# Fitting a helical minibinder to an aromatic surface on a nucleotidyltransferase

How do you cover a patch of aromatic rings and methionine when polar and charged groups lie all around it? Burying the greasy parts is favorable, but the shapes have to match, and any polar group stripped of water needs a new partner. That is the problem at this site on a nucleotidyltransferase from Alphaproteobacteria. All structures and binding effects here are computed, not measured.

Target sequence: MPIPDLTPFGVLPTGCYDCTLAEIQARYTTNQHRQELWTSFQQFLHWINNQPRPANCLIDGGFTSDKAAPKDIDVVFDLSGCNDGDRNHWFIVFMSQRNQIYIDYRVDFWVYYPGAGNDLRAFFEYVKPEEALVRGMQPQDRKGLLRVVL

Starting binder: SEYEETKKKYKKIIKEEAEELSKKVDDYGKFLVKNLKDFFLEQMDNAATIEHQKHVLGFWRFMAKSLLALNQ

A model of the two together, with the target as the first chain:
């Protein structure tokens, strides 16, 4: 399914769009800086290759916007459907290794589990206030998310 | 304002729940509780709206429950 064009504000339109890693790479590695981030993200994927697999992950943040030099790639592991051991593995990684993952791979790593009855995905749809101001967005405006199977 | 009042209220809730959770876990768990608390207090400071504040609090509670389950 094609990734939609950015809104006039320079962010993905509200929604969650199923896509492939190849589609994300093709759309967003538009300059050398972004290519370097993608290469580092691929090293992160290699690092997790022998670890439990989440059902899917979300890709969001400045990398999926028109920002020329985003700092990182925001990655959210959706832990729905994981058994307790696999879910606990990723919670520990998040709680204890998030900073090292950022240093090593420029990945802003998050975890998410939708089984609590709250729509916690909405947490990732907000644009940071300073960024919203620069873009001319209202504080309540939301951006879209990409969803990919690893 | 309502935004500032709810932010202060929710930050107090996170701090109180972290203190109680810390009493129920081992030393490594206490380290993890502190990391989560500090992180979610920062997210609360960065929340754009009251609705976003509610999502931050919900996410904190989800993670806290998960940490407690790990330690039992």
């Amino acid at each position: 399914m094609p990734i939609p064009d950015l809104t006039p504000f320079g962010v993905l339109p509200t929604g969650c769009y199923d896509c492939t890693l190849a589609e994300i790479q093709a759309r967003y590695t538009t300059n050398q800086h972004r290519q370097e981030l993608w290469t580092s993200f691929q090293q992160f994927l290699h690092w997790i290759n022998n670890q439990p697999r989440p059902a899917n992950c979300l890709i969001d943040g400045g990398f999926t916007s028109d920002k020329a030099a985003p700092k990182d790639i925001d990655v959210v592991f959706d832990l729905s459907g994981c058994n307790d051991g696999d879910r606990n593995h990723w919670f520990i990684v998040f709680m204890s290794q998030r900073n090292q993952i950022y240093i090593d791979y420029r990945v802003d790593f998050w975890v998410y589990y939708p089984g609590a009855g709250n729509d916690l995905r909405a947490f990732f749809e907000y644009v940071k206030p300073e960024e919203a101001l620069v873009r001319g967005m209202q504080p309540q405006d939301r951006k879209g998310l990409l969803r990919v199977v690893l | 304002s309502e935004y500032e009042e709810t932010k202060k209220k929710y930050k107090k809730i996170i701090k109180e729940e972290a203190e109680e959770l810390s009493k129920k876990v081992d030393d490594y768990g206490k380290f993890l509780v502190k990391n989560l608390k500090d992180f979610f207090l920062e997210q609360m400071d960065n929340a754009a709206t009251i609705e976003h504040q509610k999502h931050v609090l919900g996410f904190w509670r989800f993670m806290a429950k998960s940490l407690l389950a790990l330690n039992q």

The 72-residue binder meets the target through helix 2, helix 3 and the loop between them. Every swap is in the binder, and all residues numbered 88 or higher are the target's. Each round starts from the baseline, the best design so far, and is compared with it.

## Round 1: L36M, H55N, L67F

L36 on helix 2 and L67 on helix 3 both rest against target M95, while H55 on helix 3 lies against A122, F123 and Y126. The variant is expected to be a weaker binder and is dropped. M36 and F67 still reach M95, but N55 only grazes its neighbors. Losing the histidine ring may be the cost, though a poorer fit around M95 could contribute.

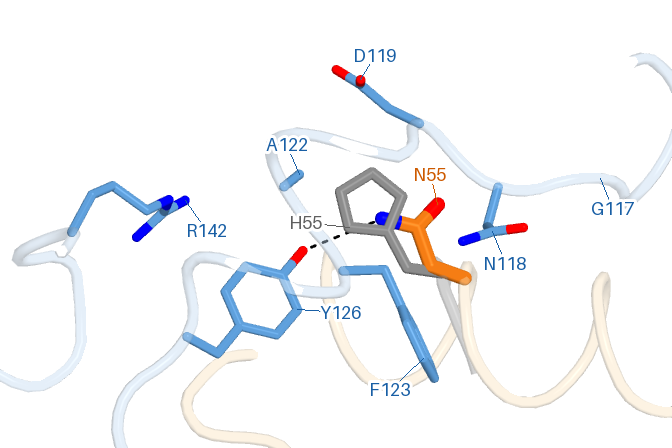
H55N near target A122, F123 and Y126, with the old side chain gray, the new one orange and target residues blue. In every panel, a dashed line is a polar contact in that particular model; the text follows the consensus of the predictions, so the two can differ.

## Round 2: E51R, F59Q, L70Q

Along helix 3, E51 brushes target Y126 and R142, F59 sits among W110, L120, F123 and F124, and L70 meets N88 and I92. A much weaker binder is expected, so the baseline stays. No reliable placement on the target emerges. Putting polar amides in place of two hydrophobic contact residues is the likely problem.

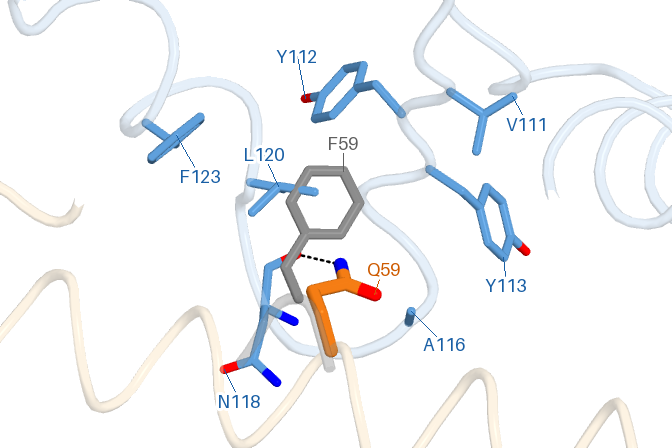
F59Q with target V111, Y113, L120 and F123.

## Round 3: T49N, V56I

T49 in the loop touches target P139, and V56 on helix 3 touches F123. This pair is expected to make a stronger binder and becomes the baseline. N49 hydrogen-bonds to the P139 backbone and lies against Y126, while I56 stays on F123. Binder F31 and A48 gain contacts, although H55, F59 and F62 lose some. The new hydrogen bond, isoleucine's extra carbon, or both could explain the gain.

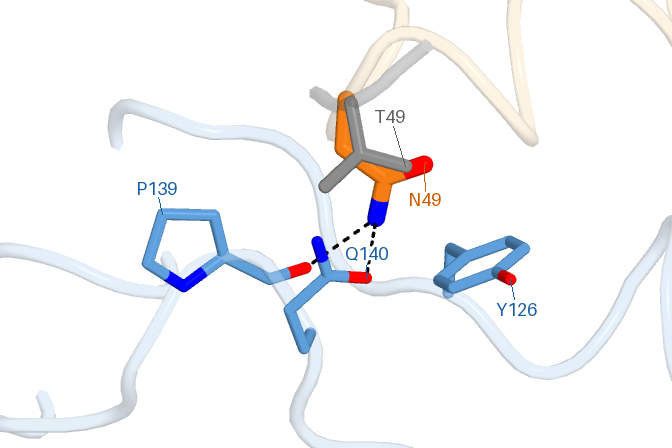
T49N with target Y126, P139 and Q140.

## Round 4: L36D, H52L, H55N

In this baseline, L36 contacts target F94 and M95, and on helix 3, H52 contacts Y126 and H55 contacts A122. The result is expected to be a much weaker binder and is discarded. Its binding geometry is too uncertain to read. Aspartate is a natural suspect, since burying a charge against nonpolar side chains is expensive, but both histidines change too.

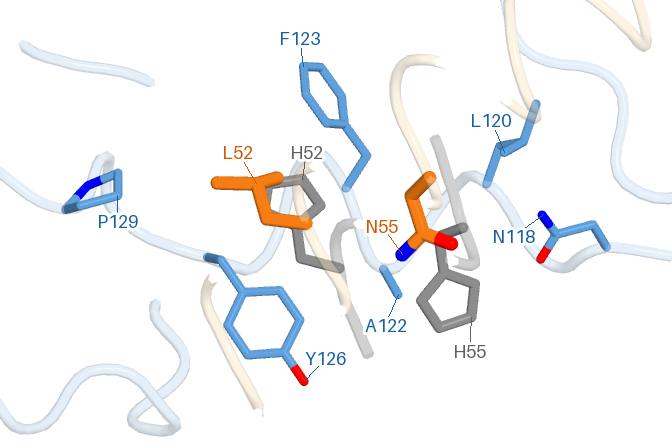
H55N and H52L with target A122, F123 and Y126.

## Round 5: N46D, A64L

N46 at the end of helix 2 skims target K128 and P129, while A64 on helix 3 has no consistent partner. The swaps are expected to give a weaker binder, and neither is kept. D46 remains marginal, with no salt bridge evident despite the nearby lysine, and L64 stays off the target. The contacts do not explain the loss.

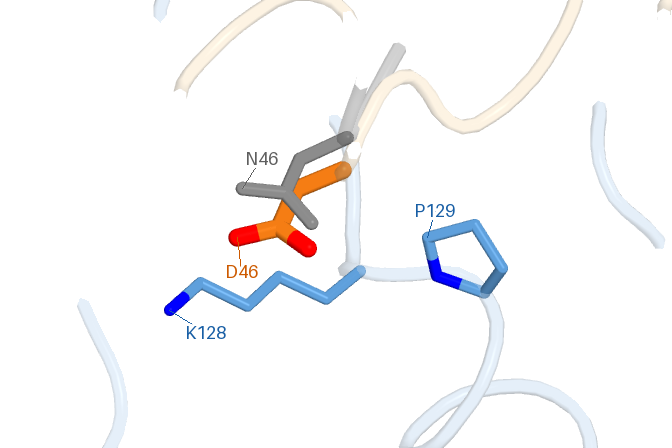
N46D with target K128 and P129.

## Round 6: L32E, F59W

L32 on helix 2 covers target M95 and S96, and F59 leans on W110 and F123. This version is expected to be a far weaker binder, leaving the baseline unchanged. It has no dependable bound arrangement. Glutamate may be a poor cover for methionine, and tryptophan may be too bulky for the space phenylalanine occupies.

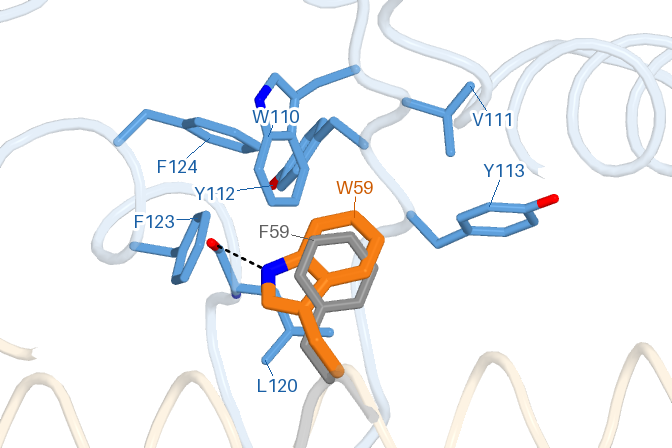
F59W with target W110, L120, F123 and F124.

## Round 7: F31H, A48I, F59G

F31 on helix 2 touches target S96, loop residue A48 touches Y126, and F59 meets W110 and F123. Again the expectation is a much weaker binder, and the swaps are dropped. The new contacts cannot be trusted. Glycine removes the whole aromatic side chain and tends to destabilize helices, making it the most plausible cause, though it is not tested alone.

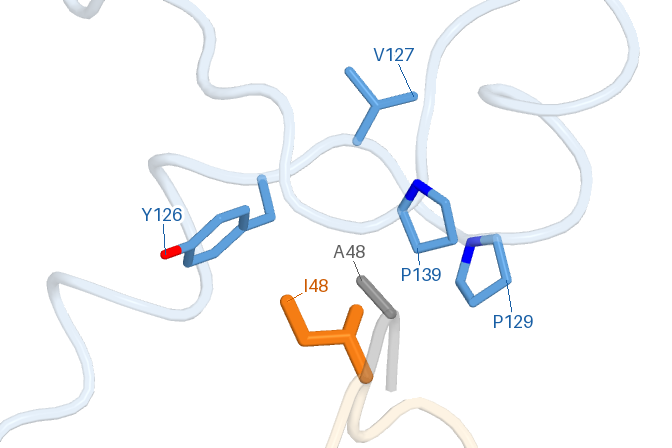
A48I with target Y126, P129 and P139.

## Round 8: Q53L, G58N

Neither Q53 nor G58, both on helix 3, keeps up any contact with the target. The variant is expected to be a stronger binder, and both swaps carry forward. L53 remains off the interface, and N58 just reaches target N118. That explains little, although replacing a helical glycine could steady the helix.

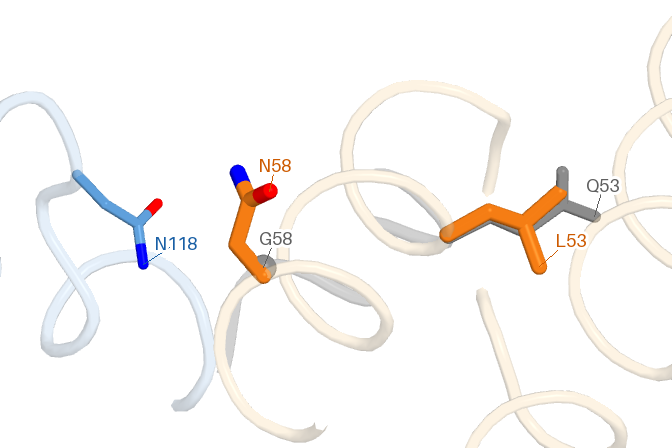
G58N and Q53L with target N118.

## Round 9: A47Y, I56F, F62S

Loop residue A47 grazes target P129, I56 rests on F123, and F62 on helix 3 lies against F91 and Y113. Expected to be a much weaker binder, this design is set aside. Y47 reaches F123 and F56 adds W110, but S62 only brushes G115 and A116, and binder N49 loses its hydrogen bond. The new rings may displace the loop while failing to make up for the ring lost at 62.

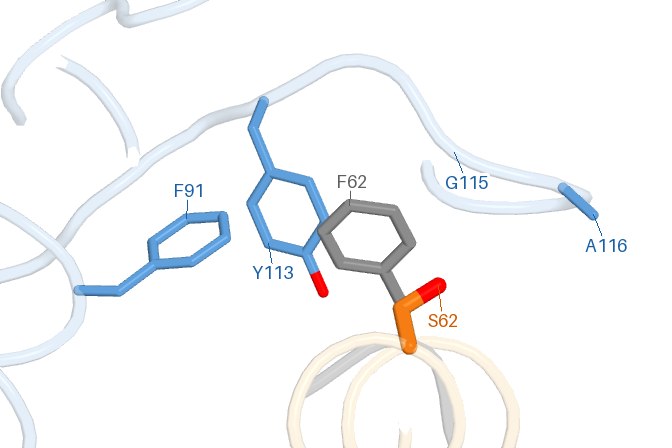
F62S with target F91, Y113, G115 and A116.

## Round 10: L32V, I56T, F59Y

L32 spans target M95 and S96, I56 meets F123, and F59 now contacts W110, V111 and L120. Together the swaps are expected to produce a far weaker binder, so the baseline holds. Y59 has broad contacts and hydrogen-bonds to the V111 backbone. However, V32 loses S96, binder N35 loses its hydrogen bond to the M95 backbone, and T56 brings a polar side chain against F123. Those changes may outweigh anything tyrosine adds.

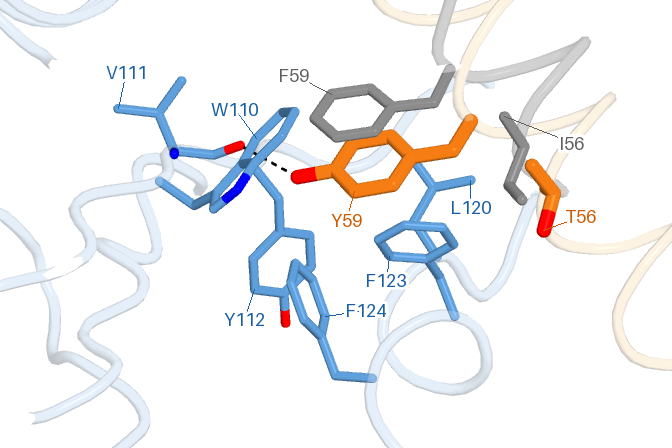
F59Y and I56T with target W110, V111, L120 and F123.

## Round 11: K8E, S66V, N71S

S66 on helix 3 touches target F91, whereas K8 on helix 1 and N71 on helix 3 have no lasting target contact. A stronger binder is expected, and this becomes the baseline. V66 keeps the F91 contact, and the other two positions stay uninvolved. Valine probably suits the ring better than a hydroxyl does, though indirect effects of the other swaps remain possible.

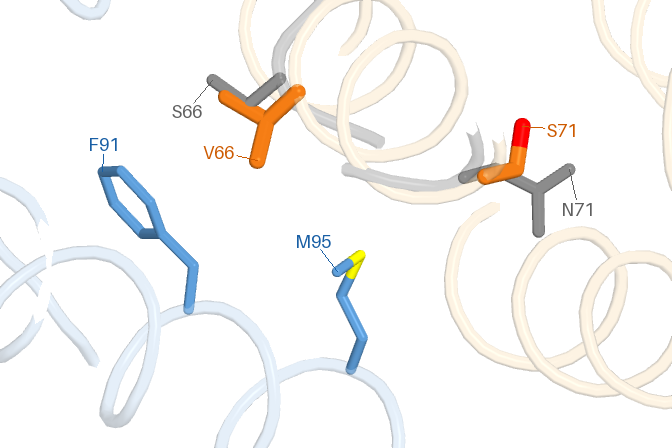
S66V and N71S with target F91 and M95.

## Round 12: F59L, F62Q

Here F59 contacts target F94, W110, A116, N118 and F123, while F62 contacts F91, Y113, G115 and A116. The double swap is expected to be a much weaker binder and is not kept. L59 reaches only W110 and L120, Q62 scarcely meets A116, and binder M63 loses M95. Removing both rings probably leaves too much aromatic surface uncovered.

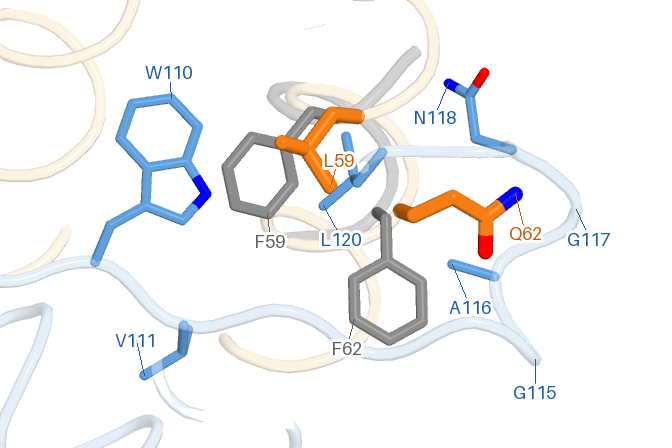
F59L and F62Q with target W110, G115, A116 and L120.

## Round 13: L36V, L67I

L36 lies against target F94 and M95, and L67 also meets M95. The design is expected to be a weaker binder, so both leucines stay. V36 and I67 retain M95, but V36 falls short of F94. Reduced reach is a likely reason, and beta-branched residues also favor helices less than leucine does.

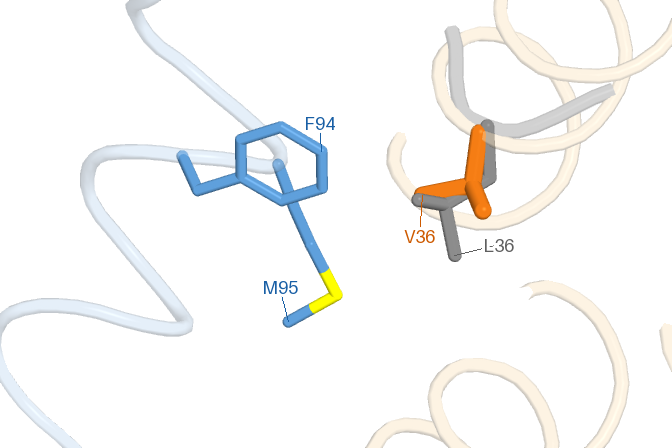
L36V with target F94 and M95.

## Round 14: Q43R, M63F

Q43 on helix 2 rests on target W110, and M63 on helix 3 nestles among F91, F94 and M95. The prediction is a much weaker binder, and the pair is rejected. R43 keeps W110 but puts a positive charge near K128. F63 keeps methionine's partners and adds V111. Charge repulsion, a rigid ring crowding the site, or both may be responsible.

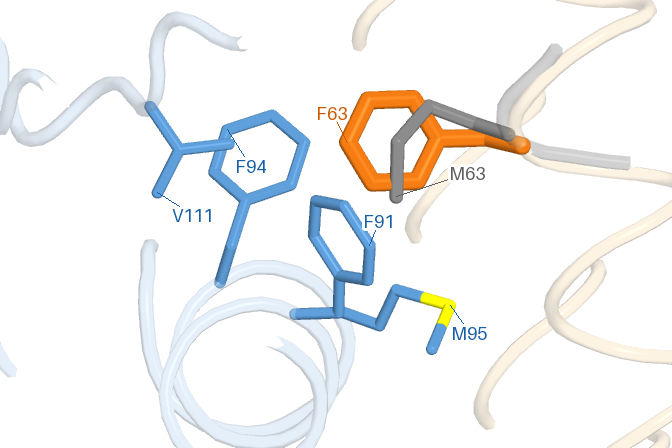
M63F with target F91, F94, M95 and V111.

## Round 15: A47Q, V66A

A47 lightly touches target P129, and V66 sits against F91. These swaps are expected to yield a weaker binder and are dropped. Q47 only skims F123 and P129, binder A48 shifts from Y126 to P129, and A66 still meets F91. Alanine presumably covers less of that ring, though the loop shift may matter too.

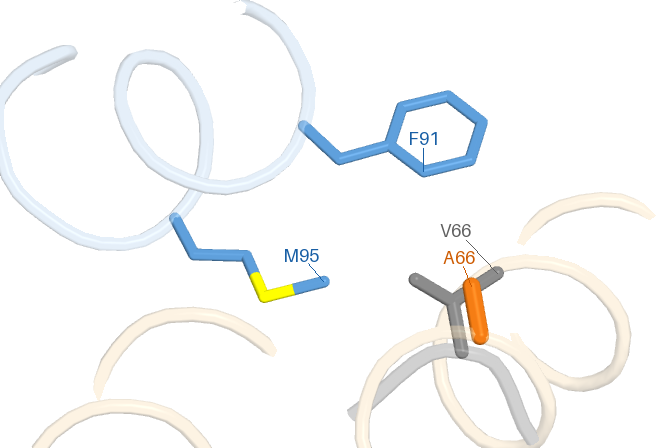
V66A with target F91 and M95.

## Round 16: L36A, N49H

L36 contacts target F94 and M95, while N49 touches Y126 and hydrogen-bonds to the P139 backbone. The variant is expected to be a far weaker binder, and the baseline stands. A36 keeps only M95, and H49 keeps Y126 without the hydrogen bond. Loosening two separate parts of the interface probably explains the size of the loss.

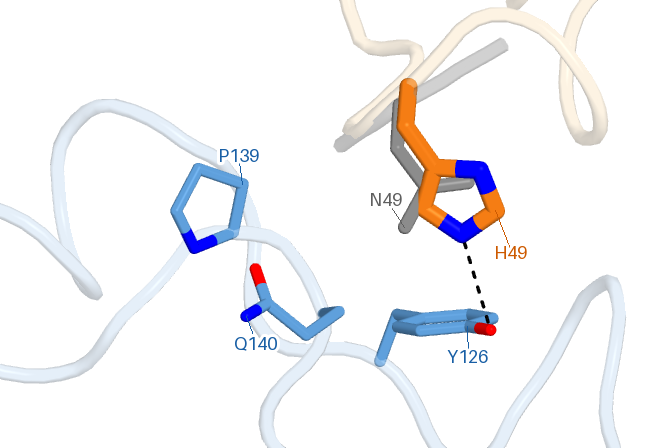
N49H with target Y126, P139 and Q140.

## Round 17: D26N, H55L, W60F

H55 now touches target A122 and F123 and hydrogen-bonds to the G117 backbone. Loop residue D26 and W60 on helix 3 have no regular target partner. This design is expected to be a stronger binder, and all three swaps are kept. L55 touches only A122, while N26 and F60 stay off the target. Binder F40 picks up W110, F39 trades W110 for M95 and N99, and H52 loses F123. The contacts at 55 do not explain the gain, which may come from helix 2 settling differently.

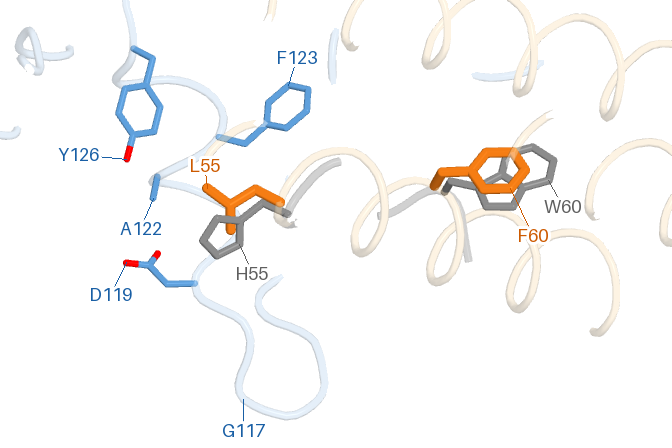
H55L and W60F with target G117, A122, F123 and Y126.

## The resulting design

The best design carries K8E, D26N, T49N, Q53L, H55L, V56I, G58N, W60F, S66V and N71S. It is expected to be a much stronger binder than the start, and its interface is predicted with confidence.

Final binder: SEYEETKEKYKKIIKEEAEELSKKVNDYGKFLVKNLKDFFLEQMDNAANIEHLKLILNFFRFMAKVLLALSQ

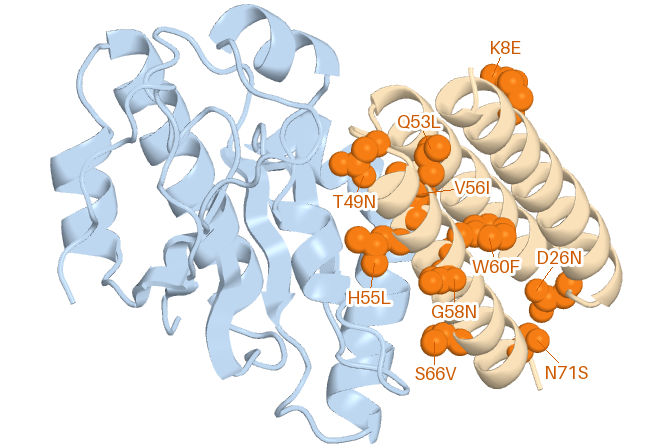
The final complex, with the target pale blue, the binder pale orange and side chains that differ from the start as orange spheres.

## What this target wants

The predictions favor a closely fitted hydrophobic center, although no swap is tested alone. Binder F59 sits among target W110, L120, F123 and F124, and F62 covers F91 and Y113. Every variant replacing either phenylalanine is expected to be a much weaker binder, even with tyrosine or tryptophan at 59. Around target F91, F94 and M95, the favored set is leucine at 32, 36 and 67, flexible methionine at 63 and valine at 66. Isoleucine at 56 appears to suit target F123.

Toward the edges, the predictions favor binder N35 and N49, which hydrogen-bond to the target backbone at M95 and P139, and neutral Q43 beside W110. They argue against acidic residues next to target M95, positive charge near K128, shorter side chains at binder position 36, and small or polar replacements for the central rings. Extra bulk also deserves caution, since several variants gain contacts and are still expected to be weaker binders.